Design review of a minibinder against a bacterial STAS/SEC14 domain-containing protein

Target sequence: MSSVKPEFIDHNNKKIFYLNFSNMEKDIIPAFMEEAKQILSSNPPTSVLFLANVNKMSFDKVIVKNFVGFFKFTKTYTKRTAVIGLDTIKKMLYEAVLVLSGRGNENIRVFDGPNAEAKAKDWLTI

Starting binder sequence: DDDNRRDKLIKFIARIVKFFPELAGGNPDKIEKLEKKVKKYEKRLKDADDEDDEEELEDILLELIDRLLDIFDKKEEKDEDDEEKEDD

The site on the target was a largely hydrophobic helical surface. One stretch contributed I89, M92, L93, A96, V99 and L100, with the acidic E95 among them. The other contributed K61, V64 and K65, preceded by a loop running from M57 to D60. The 88-residue binder met this surface with its first and third helices. Helix 1 lay along the target's M92 to L100, where binder R5 hydrogen-bonded to the L100 backbone and binder R15 formed a salt bridge with E95. Helix 3 spanned both stretches and reached the loop.

All structures and binding outcomes described here were computed, and none was measured. Each round edited the best design so far and was judged against it, and every edit names a binder residue.

Round 1. The edit was L62W, in helix 3, where the leucine had rested against the target's K61, K65 and L100. Introducing it raised the predicted affinity, and W62 was carried forward. The tryptophan lay against target V64, K65, V68 and L100, and binder L69 picked up target K61, although binder F12 lost M92. The broad indole ring probably covered more of this hydrophobic patch than leucine could, with the aliphatic stem of the target's K65 as a further packing surface.

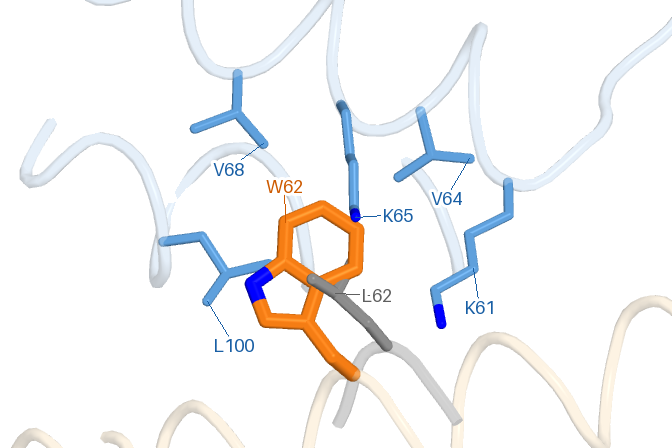
L62W with target K61, V64, K65, V68 and L100, showing the old side chain in gray, the new one in orange and target residues in blue. The close-ups each come from a single predicted structure, whose polar contacts are dashed; some don't hold up in repeat predictions, and the text doesn't count them.

Round 2. F72R replaced a phenylalanine further along helix 3 that had touched the target's I89. With this edit in the binder, predicted affinity rose, and R72 was kept. The arginine still met I89, and it also lay against target F59 and hydrogen-bonded to its backbone, while binder L69 lost target L93. This position seemed to suit a long side chain with a polar tip, able to pack and also to bond with exposed loop backbone, which phenylalanine cannot do.

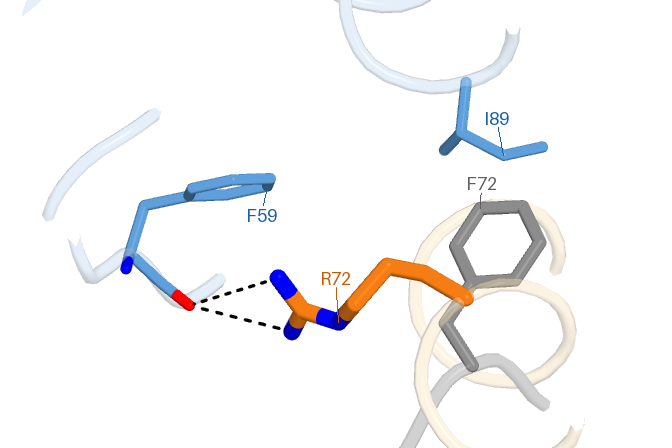
F72R with target F59 and I89.

Round 3. I16L/F19K changed helix 1, where I16 had contacted the target's M92 and F19 had no stable target contact. Following these edits, predicted binding was enhanced, and both were retained. L16 stayed on M92, and K19 only grazed it. Leucine favors a helix more than isoleucine does, and lysine tolerates solvent better than phenylalanine, so either could have helped. The contacts changed too little to explain the gain or assign it to one edit.

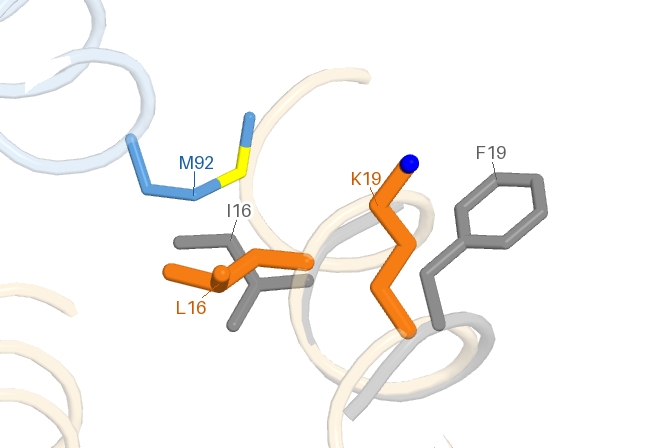
I16L/F19K with target M92.

Round 4. L9V shortened a helix 1 side chain that had sat on the target's V99. The edit was predicted to be affinity-reducing and was dropped. Valine scarcely reached V99. Binder R5 moved its hydrogen bond from the target's L100 backbone to that of V99, binder F12 traded V99 for M92, and binder L61 lost A96. Leucine's reach and shape probably helped seat this end of the helix.

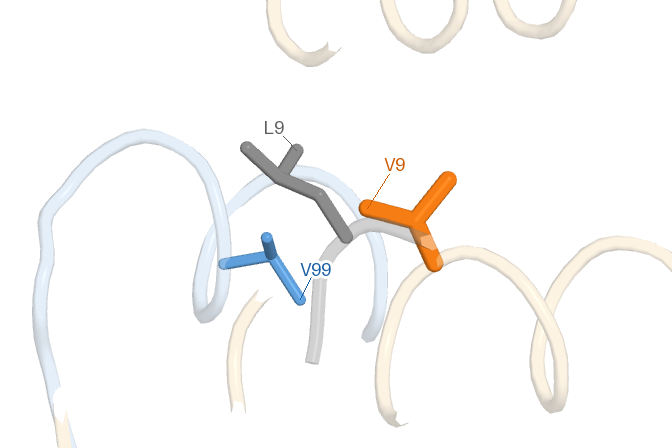
L9V with target V99.

Round 5. N27Y altered a binder loop residue that had no lasting contact with the target. Introducing it decreased the predicted affinity, so the best design so far stood. The tyrosine made no lasting contact either. Elsewhere, binder F12 gained target M92 and binder L69 gained D60, while binder L68 lost M92. These indirect shifts offered no clear explanation.

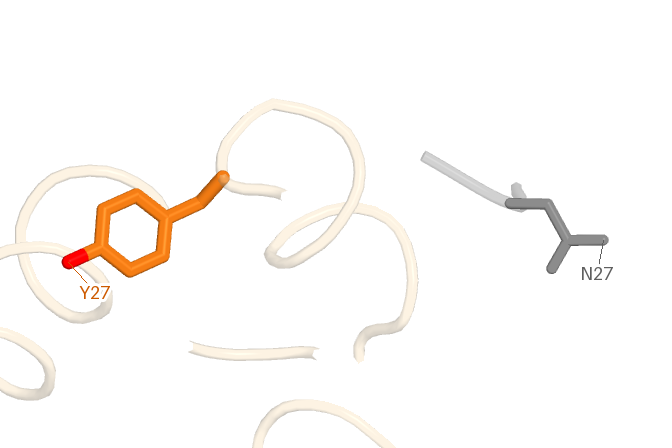
N27Y, with the old binder laid onto the new pose and no target residue near enough to draw.

Round 6. L69V/R72Q edited the part of helix 3 facing the target's loop. L69 had touched target F59 and K61, and R72 had lain against F59 and bonded to its backbone. The variant's affinity was estimated to be lower than that of the best design so far, and neither edit was kept. V69 contacted only target D60, while Q72 touched I89 and hydrogen-bonded to the target's D87. Both positions had thus left F59, and binder D66 lost its salt bridge to target K61. A looser hold on the loop region was a plausible cause, though this round could not separate the two edits.

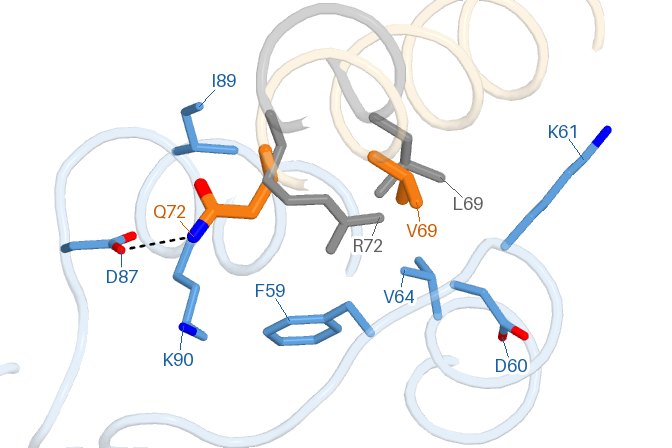
L69V/R72Q with nearby target residues, including F59, D60, K61, D87 and I89.

Round 7. L9V/L23V/R72V placed valine at three positions. L9 had contacted the target's V99, L23 in helix 1 had brushed T88 and I89, and R72 had held F59. Together the edits lowered predicted affinity sharply and were discarded. V9 still touched V99, but V23 had no stable contact, V72 met only I89, and binder I65 lost target L93. The drop exceeded that of L9V alone, suggesting an added cost from the other edits, perhaps because valine at 72 could neither reach the loop nor offer a side-chain hydrogen bond.

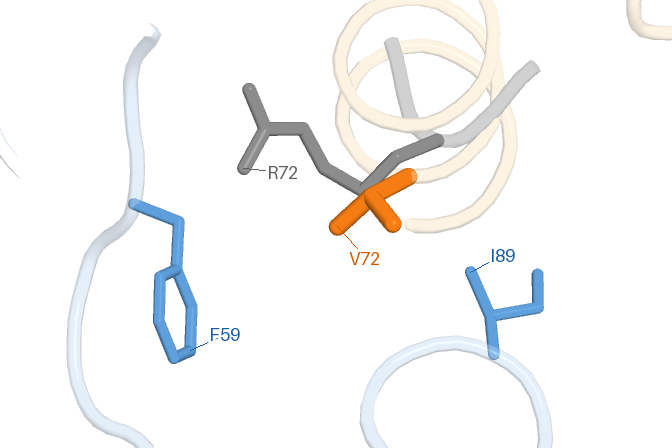
R72V with target F59 and I89.

Round 8. F20M/N27Y/D73H changed residues in helix 1, the following loop and helix 3, none of which was in steady contact with the target at this stage. With these edits in place, predicted affinity rose, and all three were carried forward. The new side chains made no steady contacts either, but binder L23 settled onto target I89 and binder L69 onto D60. The effect was presumably indirect. N27Y had been unfavorable alone, so the gain probably involved F20M, D73H or the combination.

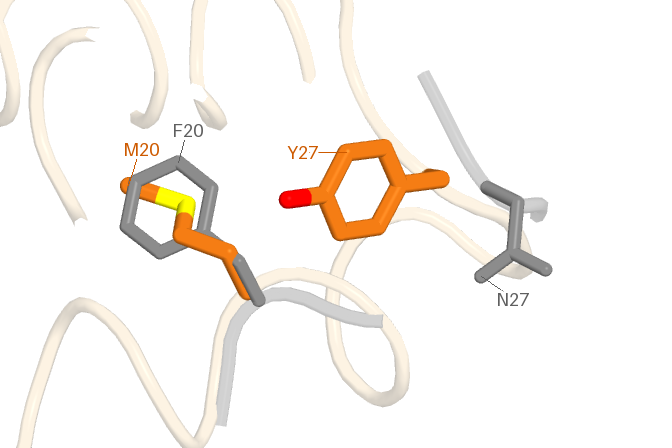
F20M/N27Y, with no target residue near enough to draw.

Round 9. F12V removed a helix 1 aromatic ring that had spread across the target's E95, A96 and V99. Following the edit, predicted binding was reduced, and F12 stayed. Valine retained E95 and V99 but lost A96, and binder L23 and L68 both came off target I89. Alanine's small side chain leaves room on a helix surface, and the phenylalanine probably filled that room as valine could not.

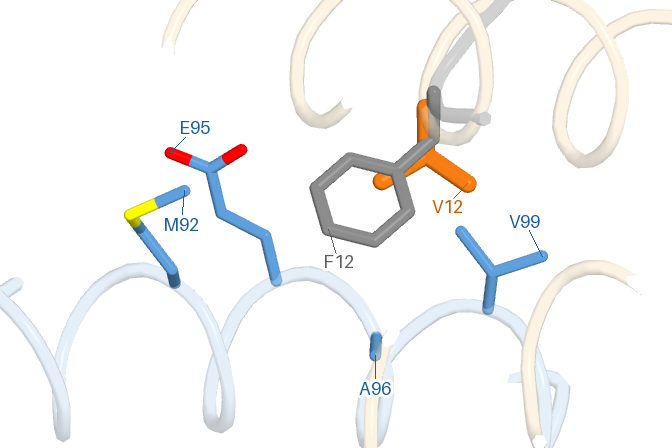
F12V with target M92, E95, A96 and V99.

Round 10. I13R/D50N changed a helix 1 residue and a loop residue, neither with a persistent target contact. The pair was predicted to be strongly affinity-reducing and was rejected. Neither new residue engaged the target, yet binder L23 and L68 lost target I89, and binder W62 lost K61. I13 may have supported the packing between the binder's own helices, where a charged arginine would fit poorly, but a contribution from D50N could not be excluded.

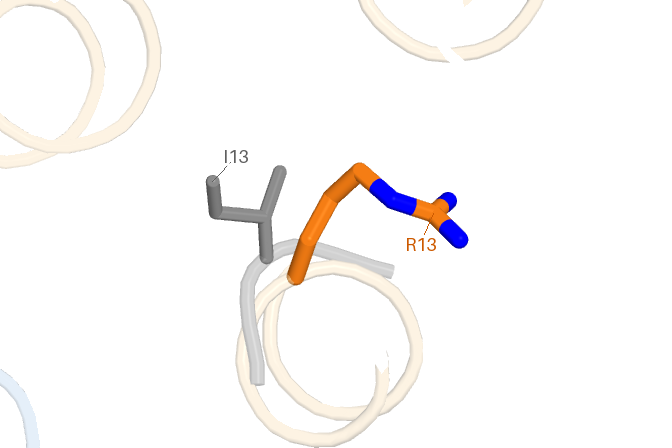
I13R, with no target residue near enough to draw.

Round 11. The edits were I13R/L69V/R72Q. I13 had been clear of the target, L69 had contacted its F59, D60 and K61, and R72 had rested on F59. Introducing them greatly decreased predicted affinity, and none was kept. R13 made no stable contact, V69 kept F59 and D60 but lost K61, and Q72 touched F59 and I89. Binder H73 gained a hydrogen bond to the F59 backbone, while the salt bridge from binder D66 to target K61 disappeared, as in round 6. The loop was still engaged here, and the steeper fall than in round 6 cast further suspicion on I13R, although the parent designs differed.

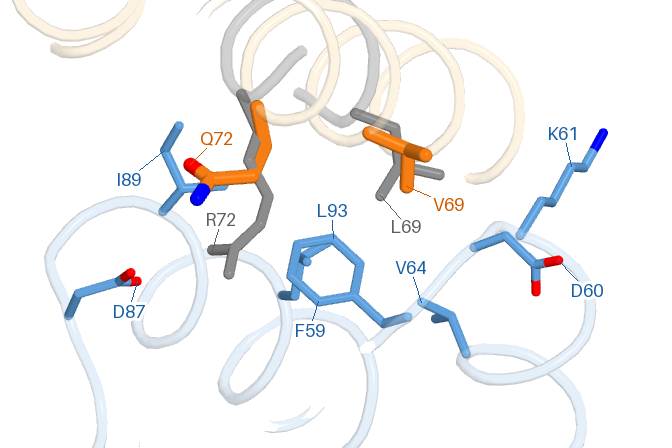
L69V/R72Q with nearby target residues, including F59, D60, K61, I89 and L93.

Round 12. L9N put a polar amide in place of the leucine lying on the target's V99. This variant's affinity was estimated to fall below that of the best design so far, and L9 remained. Asparagine still touched V99, but binder R5 lost its hydrogen bond to the target's L100 backbone, as it had with L9V. Both results suggested that a hydrophobic side chain of leucine's length helped position helix 1, and that merely touching V99 was insufficient.

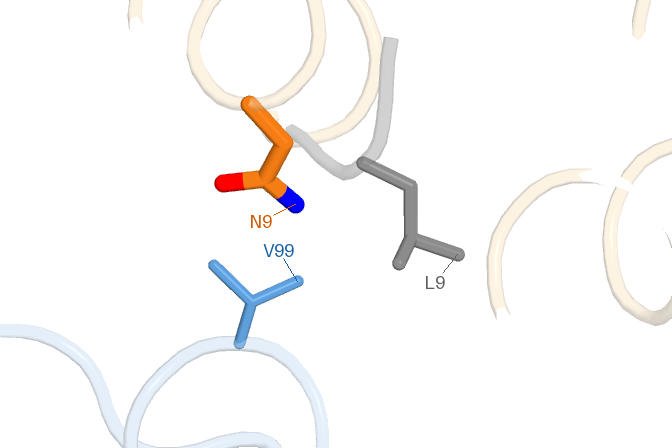
L9N with target V99.

Round 13. D1S/R72Q changed the binder's first residue, which had no steady target contact, and the arginine that now only packed against the target's F59. Introducing the pair raised predicted affinity, and both edits were kept. S1 stayed clear of the target, while Q72 hydrogen-bonded to the F59 backbone and touched I89. Binder E76 gained a hydrogen bond to target S58, and binder L69 regained L93. Glutamine plausibly bridged loop and helix well, though D1S was never tested separately. R72Q had previously appeared only alongside L69V, which made the valine a likelier source of the loss in round 6.

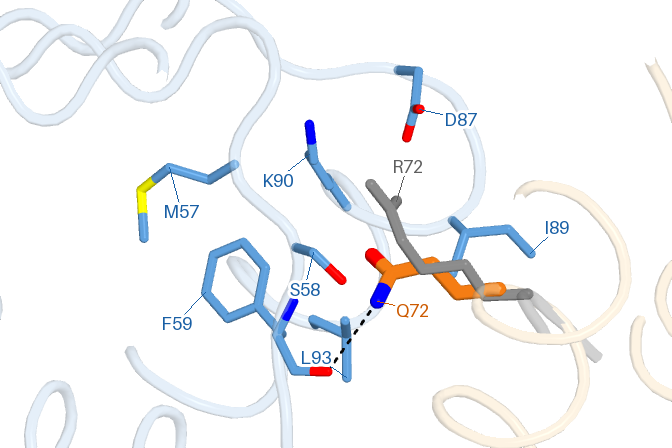
R72Q with nearby target residues, including S58, F59, I89 and L93.

Round 14. P21I/D87L replaced a helix 1 proline and an aspartate near the binder's C-terminus, neither in lasting contact with the target. With these edits, predicted affinity fell, and they were set aside. Neither new side chain engaged the target. The salt bridge to target E95 passed from binder R15 to K19, binder L61 lost A96, and binder E76 lost S58. Removing the proline may have reshaped the end of helix 1, but the contacts did not settle the cause.

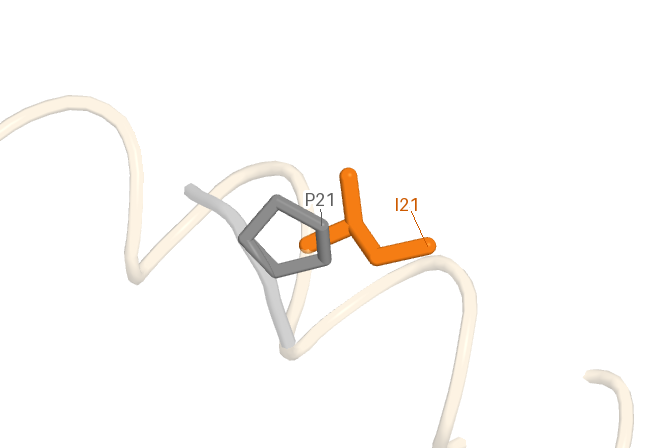
P21I, with no target residue near enough to draw.

Round 15. E58D/L61I made two conservative changes in helix 3. E58 had lain against the target's L100, and L61 against A96 and L100. Following the edits, predicted binding was much reduced, and both were dropped. D58 and I61 each still touched L100, but I61 missed A96, and binder R5 lost its bond to the L100 backbone. Isoleucine branches nearer the backbone than leucine and probably fitted less well over A96. Aspartate, shorter and less helix-favoring than glutamate, may have added to the cost.

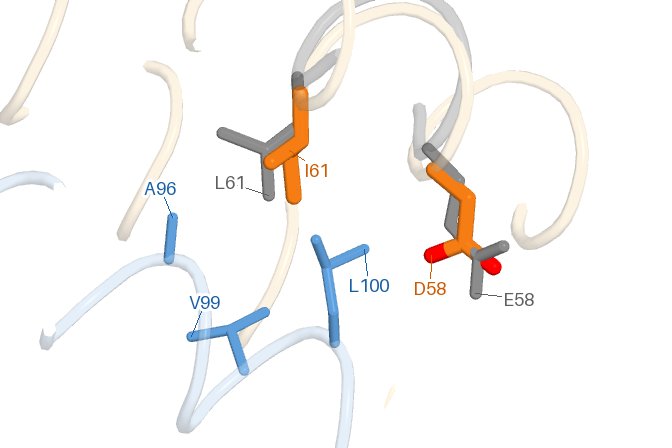
E58D/L61I with target A96, V99 and L100.

Round 16. The edits were I13R/L61I/D66E. I13 had no stable target contact, L61 had covered the target's A96 and L100, and D66 had packed against target K61 and formed a salt bridge with it. The set was predicted to be strongly affinity-reducing and was not adopted. E66 preserved the salt bridge and R13 stayed off the target, while I61 again missed A96 and binder E76 lost target S58. I13R and L61I had each featured in earlier large losses, so they were likelier causes than D66E, though none was isolated.

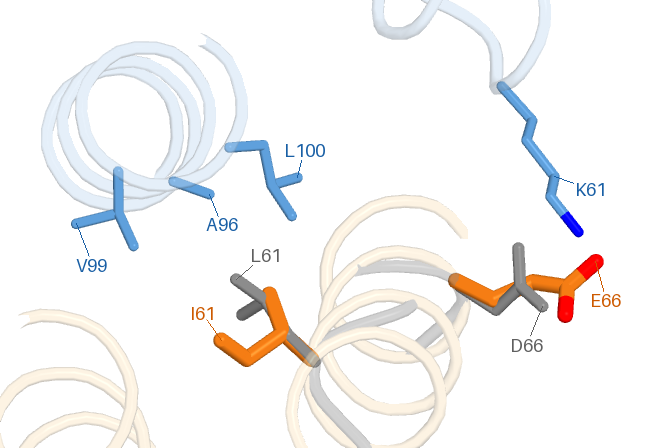
L61I/D66E with target K61, A96, V99 and L100.

The best design overall came from round 13 and carried D1S/I16L/F19K/F20M/N27Y/L62W/F72Q/D73H relative to the start. It was predicted to bind far better than the starting binder, and its interface was modelled with confidence.

Final binder sequence: SDDNRRDKLIKFIARLVKKMPELAGGYPDKIEKLEKKVKKYEKRLKDADDEDDEEELEDILWELIDRLLDIQHKKEEKDEDDEEKEDD

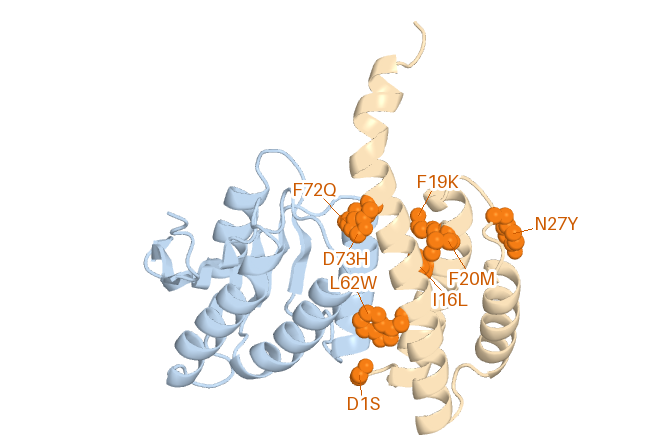
The whole final complex, with the target in pale blue, the binder in pale orange and side chains that differ from the start as orange spheres.

Against this target, the predictions favored full-sized hydrophobic side chains across the helical surface. The best single-edit evidence was for tryptophan at binder position 62, over target V64, K65 and L100, leucine at 9 on V99, and phenylalanine at 12 over E95, A96 and V99. Combined edits also supported leucine at binder position 61, over target A96 and L100, and at 69, spanning F59 to K61, V64 and L93. Binder L16, L23, I65 and L68 completed the hydrophobic cover, mainly on target I89, M92, L93 and A96.

At the edges, the predictions favored polar partners, above all a long hydrogen-bonding residue at binder position 72, arginine or glutamine, within reach of the target's F59 backbone. The final model also paired binder R5 with the target's L100 backbone, R15 with E95, D66 with K61 and E76 with S58, although these pairings were not tested individually.

The predictions disfavored valine or asparagine at binder position 9 and valine at 12. Valine at 23, 69 or 72, isoleucine at 61 and arginine at 13 appeared only in combinations with weaker predicted binding, making them reasonable to avoid even though their separate costs remained unknown.